# Side-chain swaps in a minibinder against a Pseudomonas DUF1566 protein

The target was a DUF1566 domain-containing protein from Pseudomonas.

Target sequence: MNAQQQLTPPAIGEAWSGQGGIYLGLRRYPEGLCHVIVAEKDLPGRHAYGDYGVSVEATSRTDGRTNTAILLAREGKHSAAIAAAGYTADGHADFYLSAIGELHHAWQYAPESFSEDWYYLSSTQYSAYGAYHMVFENGWLSLDVKDHERLVRPVRRFLQ

Starting binder: MRPYKEISMKFRASRREELGRLANDALRITREFAEKNGLSTDEIAAIFDFQRDENGDYELTVHLRIAER

A model of the two together, with the target as the first chain:
Amino acid sequence: MNAQQQLTPPAIGEAWSGQGGIYLGLRRYPEGLCHVIVAEKDLPGRHAYGDYGVSVEATSRTDGRTNTAILLAREGKHSAAIAAAGYTADGHADFYLSAIGELHHAWQYAPESFSEDWYYLSSTQYSAYGAYHMVFENGWLSLDVKDHERLVRPVRRFLQ
Amino acid sequence: MRPYKEISMKFRASRREELGRLANDALRITREFAEKNGLSTDEIAAIFDFQRDENGDYELTVHLRIAER
Repeated sequence: MNAQQQLTPPAIGEAWSGQGGIYLGLRRYPEGLCHVIVAEKDLPGRHAYGDYGVSVEATSRTDGRTNTAILLAREGKHSAAIAAAGYTADGHADFYLSAIGELHHAWQYAPESFSEDWYYLSSTQYSAYGAYHMVFENGWLSLDVKDHERLVRPVRRFLQ
Repeated sequence: MRPYKEISMKFRASRREELGRLANDALRITREFAEKNGLSTDEIAAIFDFQRDENGDYELTVHLRIAER
């Protein structure tokens, strides 16, 4: 670890040494204004939202940490949330499955590291049957069948 | 970009409150299509496109993208 990893953020879109990924800038959350970091790479493999046909309370468009906690409480039902929450980088283990608004923020500010070959799953439920996903090719938000497998890019955040 | 074949389906409703039903029907039909055609979940994706037509009715177009061999 070096002294720079906690003190001064890099430019938006650049990796923040020691903080686990690419800096996306500030976003407002229930706890206050937070620095947002996306993982530098997609998780290996593909993952599903899970539990097709069952409605859950993971409906925040802006707070994937809250969504992820809700999904994890349903032990074994939501493989994408499990995979995102299990990710670690630079000693940080507080990653979660991005909400649709957090993915859209990533598309706006740091799209270059994301794949345009397939689609990214969010933690944001649409209904019992579907969840939101992001198309990085053009920034579209769309719906996905809960048991279909997609790319996952975890995110973390911490108070300014 | 993965090569893919695209098939489109259209759904219509006259009232805004029916939009959720259209989306849920389309999600169920997309899943059934994948199962019926033996597609693995990473071989098919759907793009949902909501719009109003010339008469003011609500239209959902679902573009199914199916990975080619």

All structures and binding outcomes here were predicted computationally, not measured.

## The second strand and its approach loop

Round 1, R28L/I44F, left predicted binding about unchanged and was not kept. In the binder's second strand, Phe44 preserved the backbone hydrogen bond to target Arg150 and added packing against target His148. In its helix, Leu28 gave up arginine's contact with target Tyr129, so gains and losses may have cancelled.

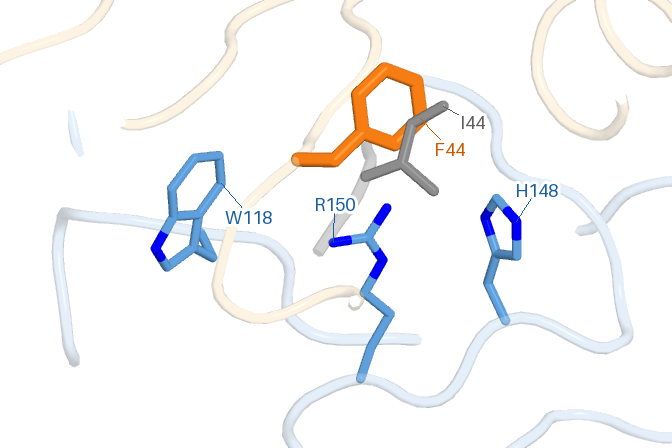
I44F is shown with the old side chain gray, the new one orange, and target Trp118, His148 and Arg150 blue. These views use one predicted model apiece and draw its polar contacts as dashes; a bond that most other predictions lack is treated as absent in the text.

Round 2, G20P/T41S, was predicted to improve binding and became the parent. Loop residue Ser41 retained threonine's contacts with target His148 and Arg150 and added packing and a hydrogen bond at target Glu149. Helix position 20 still only grazed target Tyr126. The new bond may have helped, but neither swap was tested alone.

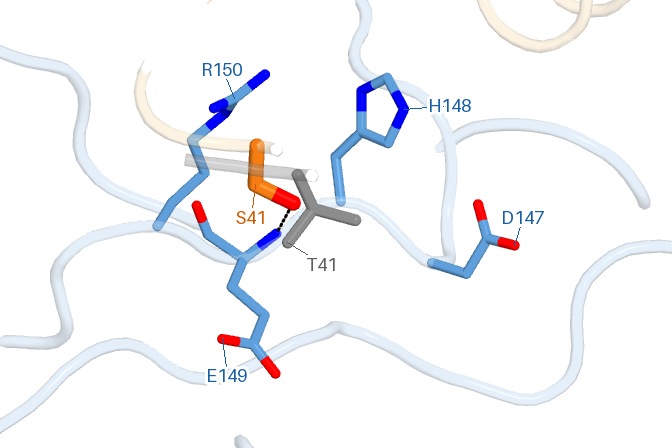
T41S is shown beside target His148, Glu149 and Arg150.

## The helix face

Round 3, T30Q/R31I/A45I, gave a large predicted loss. On the binder's helix, Ile31 still lay against target Tyr52 and Val145 but could not replace arginine's salt bridge to target Asp147, and Gln30 lost threonine's fit against that valine. Strand residue Ile45 lost contact with target Trp118.

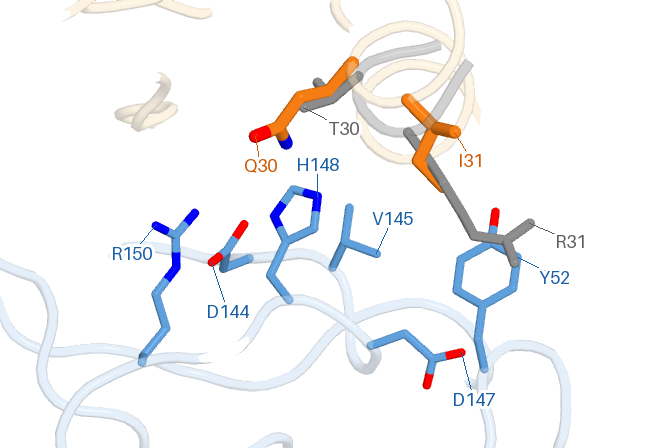
R31I and T30Q appear with target Tyr52, Val145 and Asp147.

Round 4, R31S/F48M, was predicted to weaken binding. Strand residue Met48 reproduced phenylalanine's contacts with target Ser142 and Leu143. Binder Ser31 lost the salt bridge to target Asp147, making the missing charge the likelier cause.

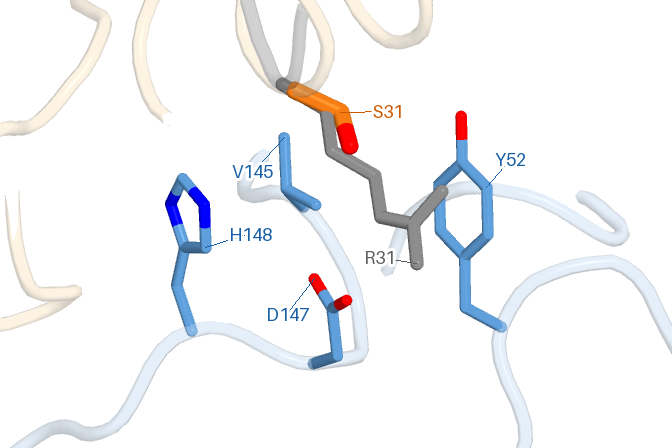
R31S is drawn near target Tyr52, Val145 and Asp147.

Round 5, L27M/A34V/D42T/F48V, was inferior to the parent by the score. Helix residue Met27 exchanged leucine's contact with target Asp144 for one with Tyr126, while the smaller Val48 no longer reached target Leu143. Binder Val34 and Thr42 settled against target His148 and Arg46, respectively, apparently without compensating.

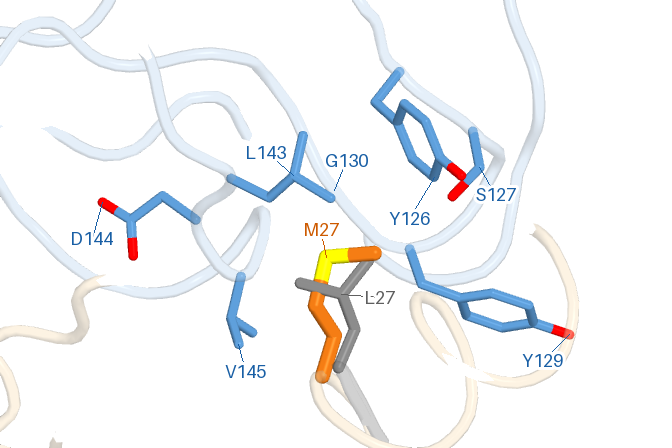
L27M is shown among target Tyr126, Tyr129, Leu143 and Asp144.

Round 6, N24K/R31I/E43K/A46L, was predicted to impair binding greatly. The binder could not be placed reliably, so its new contacts were unknown. In the parent, Asn24 had hydrogen-bonded to target Ser127 and Arg31 had paired with target Asp147, whereas Glu43 and Ala46 had hardly met the target.

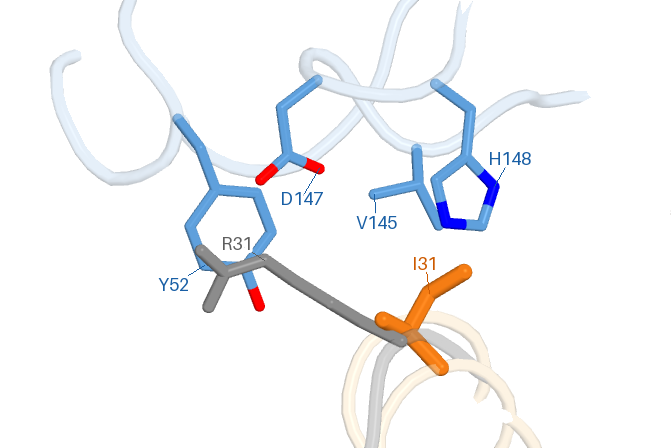
R31I, overlaid on the earlier design's pose, appears with target Tyr52, Val145 and Asp147.

Round 7, R2Y/R31M, produced a predicted loss. Near the binder's N-terminus, position 2 only brushed target Asp117 before and after. Met31 maintained packing against target Tyr52 and Val145 but lost the salt bridge, suggesting that a long side chain without the charge was insufficient.

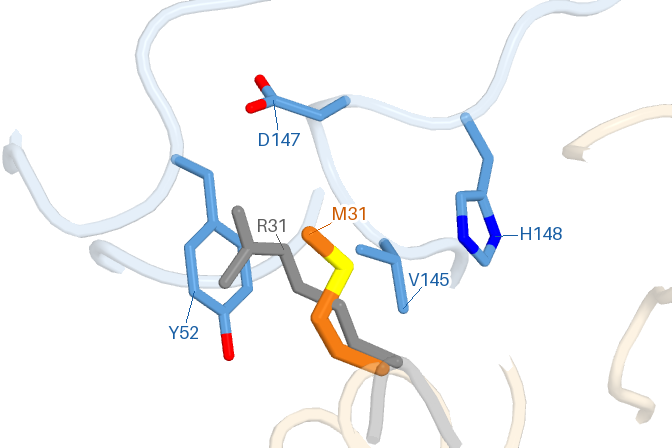
R31M is shown beside target Tyr52, Val145 and Asp147.

Round 8, N24D/R28I/I29A/E68I, was level with the parent by the score and was set aside. Binder Asp24, similar in shape to asparagine, kept the hydrogen bond to target Ser127, and Ile28 rested on target Tyr129 as arginine had. Binder positions 29 and 68 made no lasting target contact.

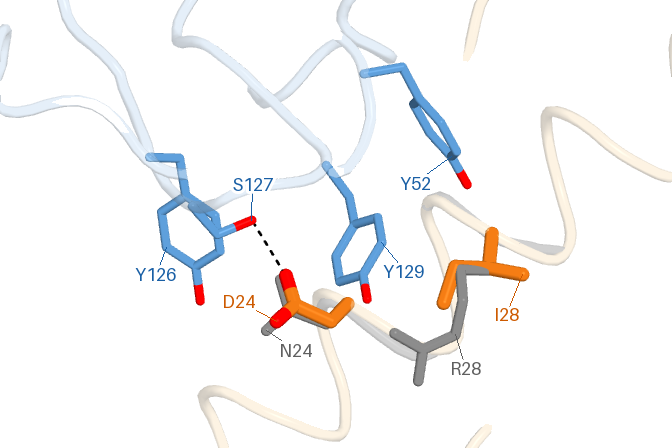
N24D and R28I are drawn with target Ser127 and Tyr129.

## The strand and helix contacts

Round 9, R28I/D42N/A46P/E68I, was predicted to strengthen binding, and all four swaps entered the parent. Where strand residue Ala46 had only skimmed the surface, Pro46 packed against target Asp144 and hydrogen-bonded through its backbone to target His133. Loop residue Asn42 made closer contact with target Arg46. Ile28 kept arginine's packing and Ile68 stayed off the interface, so the benefit probably came from position 42 or 46, perhaps through proline's rigid ring.

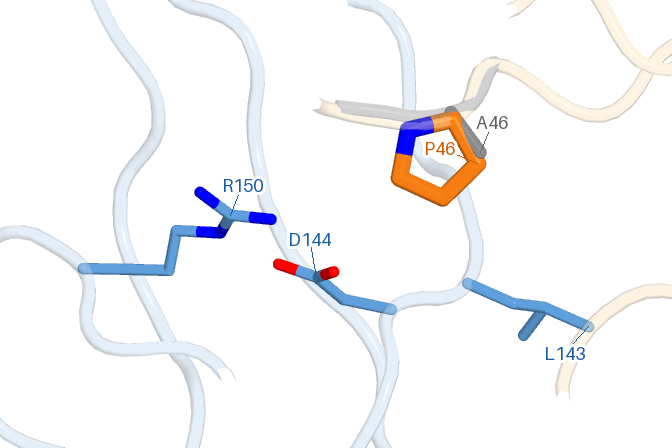
A46P is shown near target Leu143, Asp144 and Arg150.

Round 10, L19H/L27Q, brought a large predicted loss. Binder Leu27 had nestled among target Tyr129, Gly130, Leu143, Asp144 and Val145. Glutamine hydrogen-bonded to the glycine's backbone but packed only against the tyrosine, suggesting that a polar amide suited this largely nonpolar patch poorly. Helix position 19 lost a faint contact with target Tyr126, and binder Pro46 lost its bond to target His133.

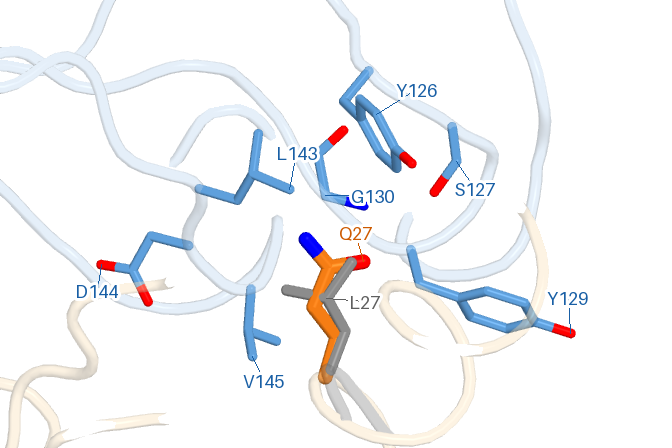
L27Q appears among target Tyr129, Gly130, Leu143 and Val145.

The round 11 variant, M1N/Y4A/N24V, was predicted to bind more weakly. Binder Val24 still met target Tyr129 but had no polar side chain to bond with target Ser127. At the binder's N-terminus, Asn1 lost methionine's contacts with target Asp117 and Glu137. Either loss could have mattered, while position 4 remained off the interface.

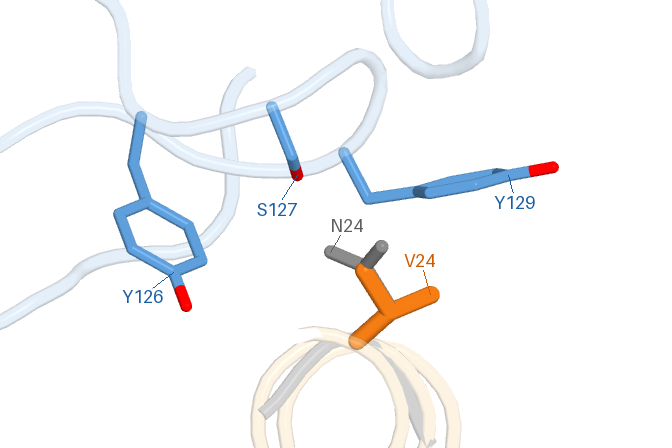
N24V is drawn beside target Tyr126, Ser127 and Tyr129.

Round 12, S8T/I47L/Q51H, was superior by the score and became the parent. Strand residue Leu47 lay against target Tyr119 and Trp140, as isoleucine had, and binder positions 8 and 51 had no persistent target contact. Binder Arg31 gained packing against target Asp147, but contacts at the swapped positions did not explain the result.

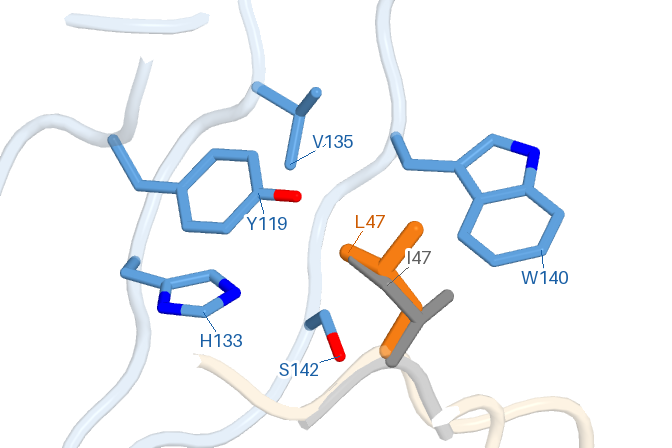
I47L is shown with target Tyr119, Val135 and Trp140.

Round 13, L27M/A34M/N42Q/E43I, was predicted to weaken binding sharply. No dependable bound arrangement emerged, leaving the cause unresolved. The swaps replaced the well-packed Leu27 and also Asn42, which hydrogen-bonded to target Arg46 in this parent. Binder Ala34 and Glu43 had made only marginal contact.

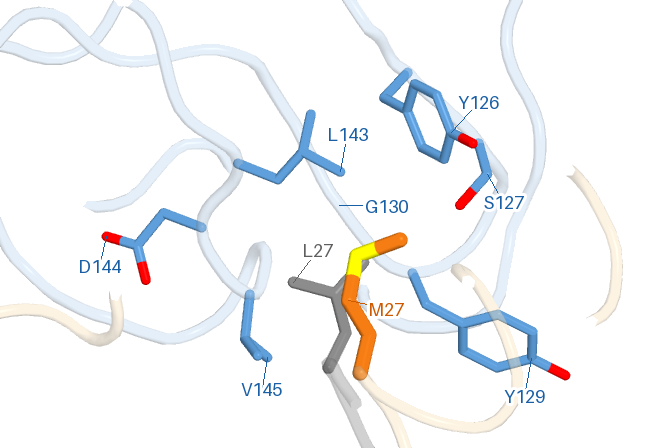
L27M appears with target Tyr129, Gly130, Leu143 and Val145.

## The third strand and flanking contacts

Round 14, L27F/R65E, was far inferior by the score. Binder Phe27 kept leucine's partners and added target Tyr126, although its bulk may have fitted less well. In the third strand, Glu65 still hydrogen-bonded to target Tyr119 but lost arginine's packing against target Trp118 and salt bridge to target Glu137. Reversing the charge near that glutamate plausibly contributed.

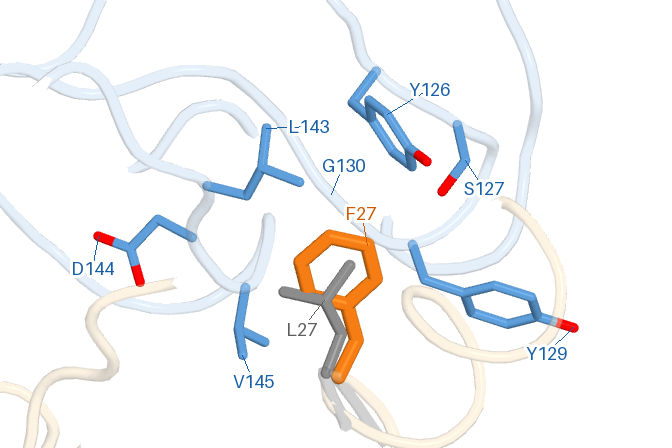
L27F is drawn among target Tyr126, Tyr129, Leu143 and Val145.

Round 15, S41K/N42D/R65L, was predicted to impair binding. In the binder's loop, Lys41 lost the backbone bond to target Arg150, and Asp42 lost the hydrogen bond to target Arg46 despite its complementary charge. Binder Leu65 merely leaned on target Tyr119, without arginine's polar links. The cost could not be assigned to one swap.

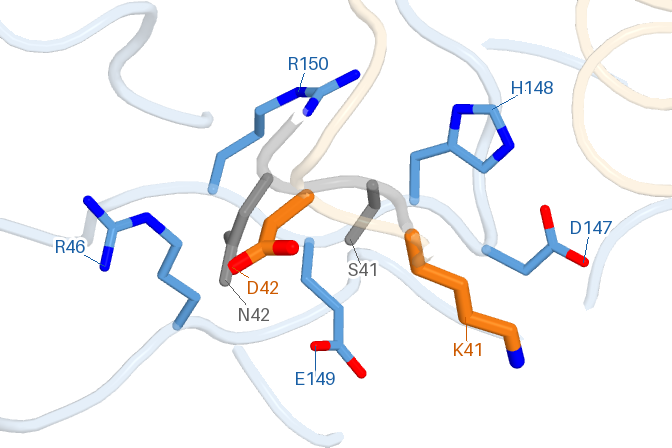
S41K and N42D are shown near target Arg46, Glu149 and Arg150.

Round 16, R2H/L47F, gave a predicted loss. In this parent, Arg2 formed a salt bridge and backbone bond with target Asp117 and packed against target Trp118, all of which His2 lost. Binder Phe47 retained target Trp140 but exchanged Tyr119 for Val135 and Ser142, perhaps because its ring needed more room. Binder Asn42 also disengaged from target Arg46.

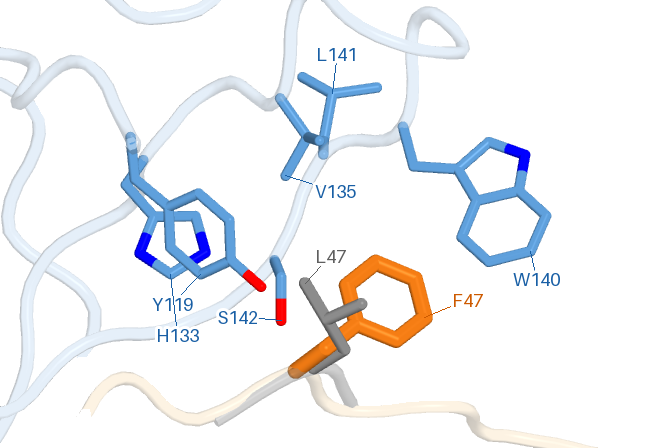
L47F appears beside target Tyr119, Val135, Trp140 and Ser142.

## The whole interface

The best design came from round 12 and carried S8T/G20P/R28I/T41S/D42N/A46P/I47L/Q51H/E68I. It was predicted to bind far more tightly than the starting binder, with a confidently modelled interface.

Final binder: MRPYKEITMKFRASRREELPRLANDALIITREFAEKNGLSSNEIAPLFDFHRDENGDYELTVHLRIAIR

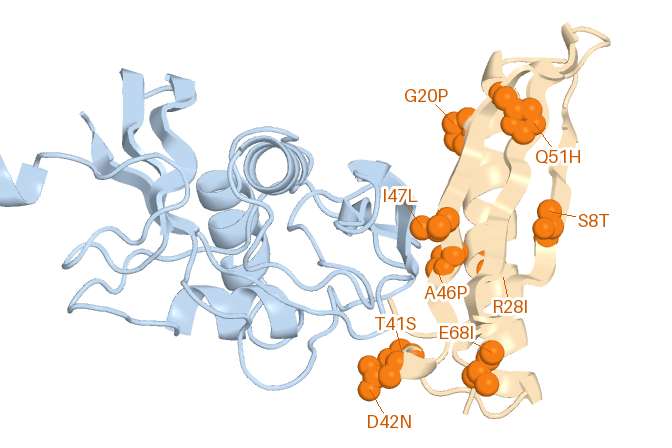
The final complex is shown with the target pale blue, the binder pale orange, and side chains that differ from the start as orange spheres.

On the binder's helix, the predictions favored leucine at 27 for the patch around target Tyr129, Leu143 and Val145, arginine at 31 for target Asp147, and a small hydrogen-bonding side chain at 24 for target Ser127. In the loop, they favored serine at 41 beside target Glu149 and asparagine at 42 beside target Arg46. Along the second strand, they favored proline at 46 and leucine at 47, the latter against target Tyr119 and Trp140. Arginines at binder positions 2 and 65 complemented target Asp117 and Glu137.

The predictions argued against removing those arginines or Arg31, and against putting a polar, more flexible or bulkier residue at 27. Because every round combined swaps, these single-position preferences remained inferences.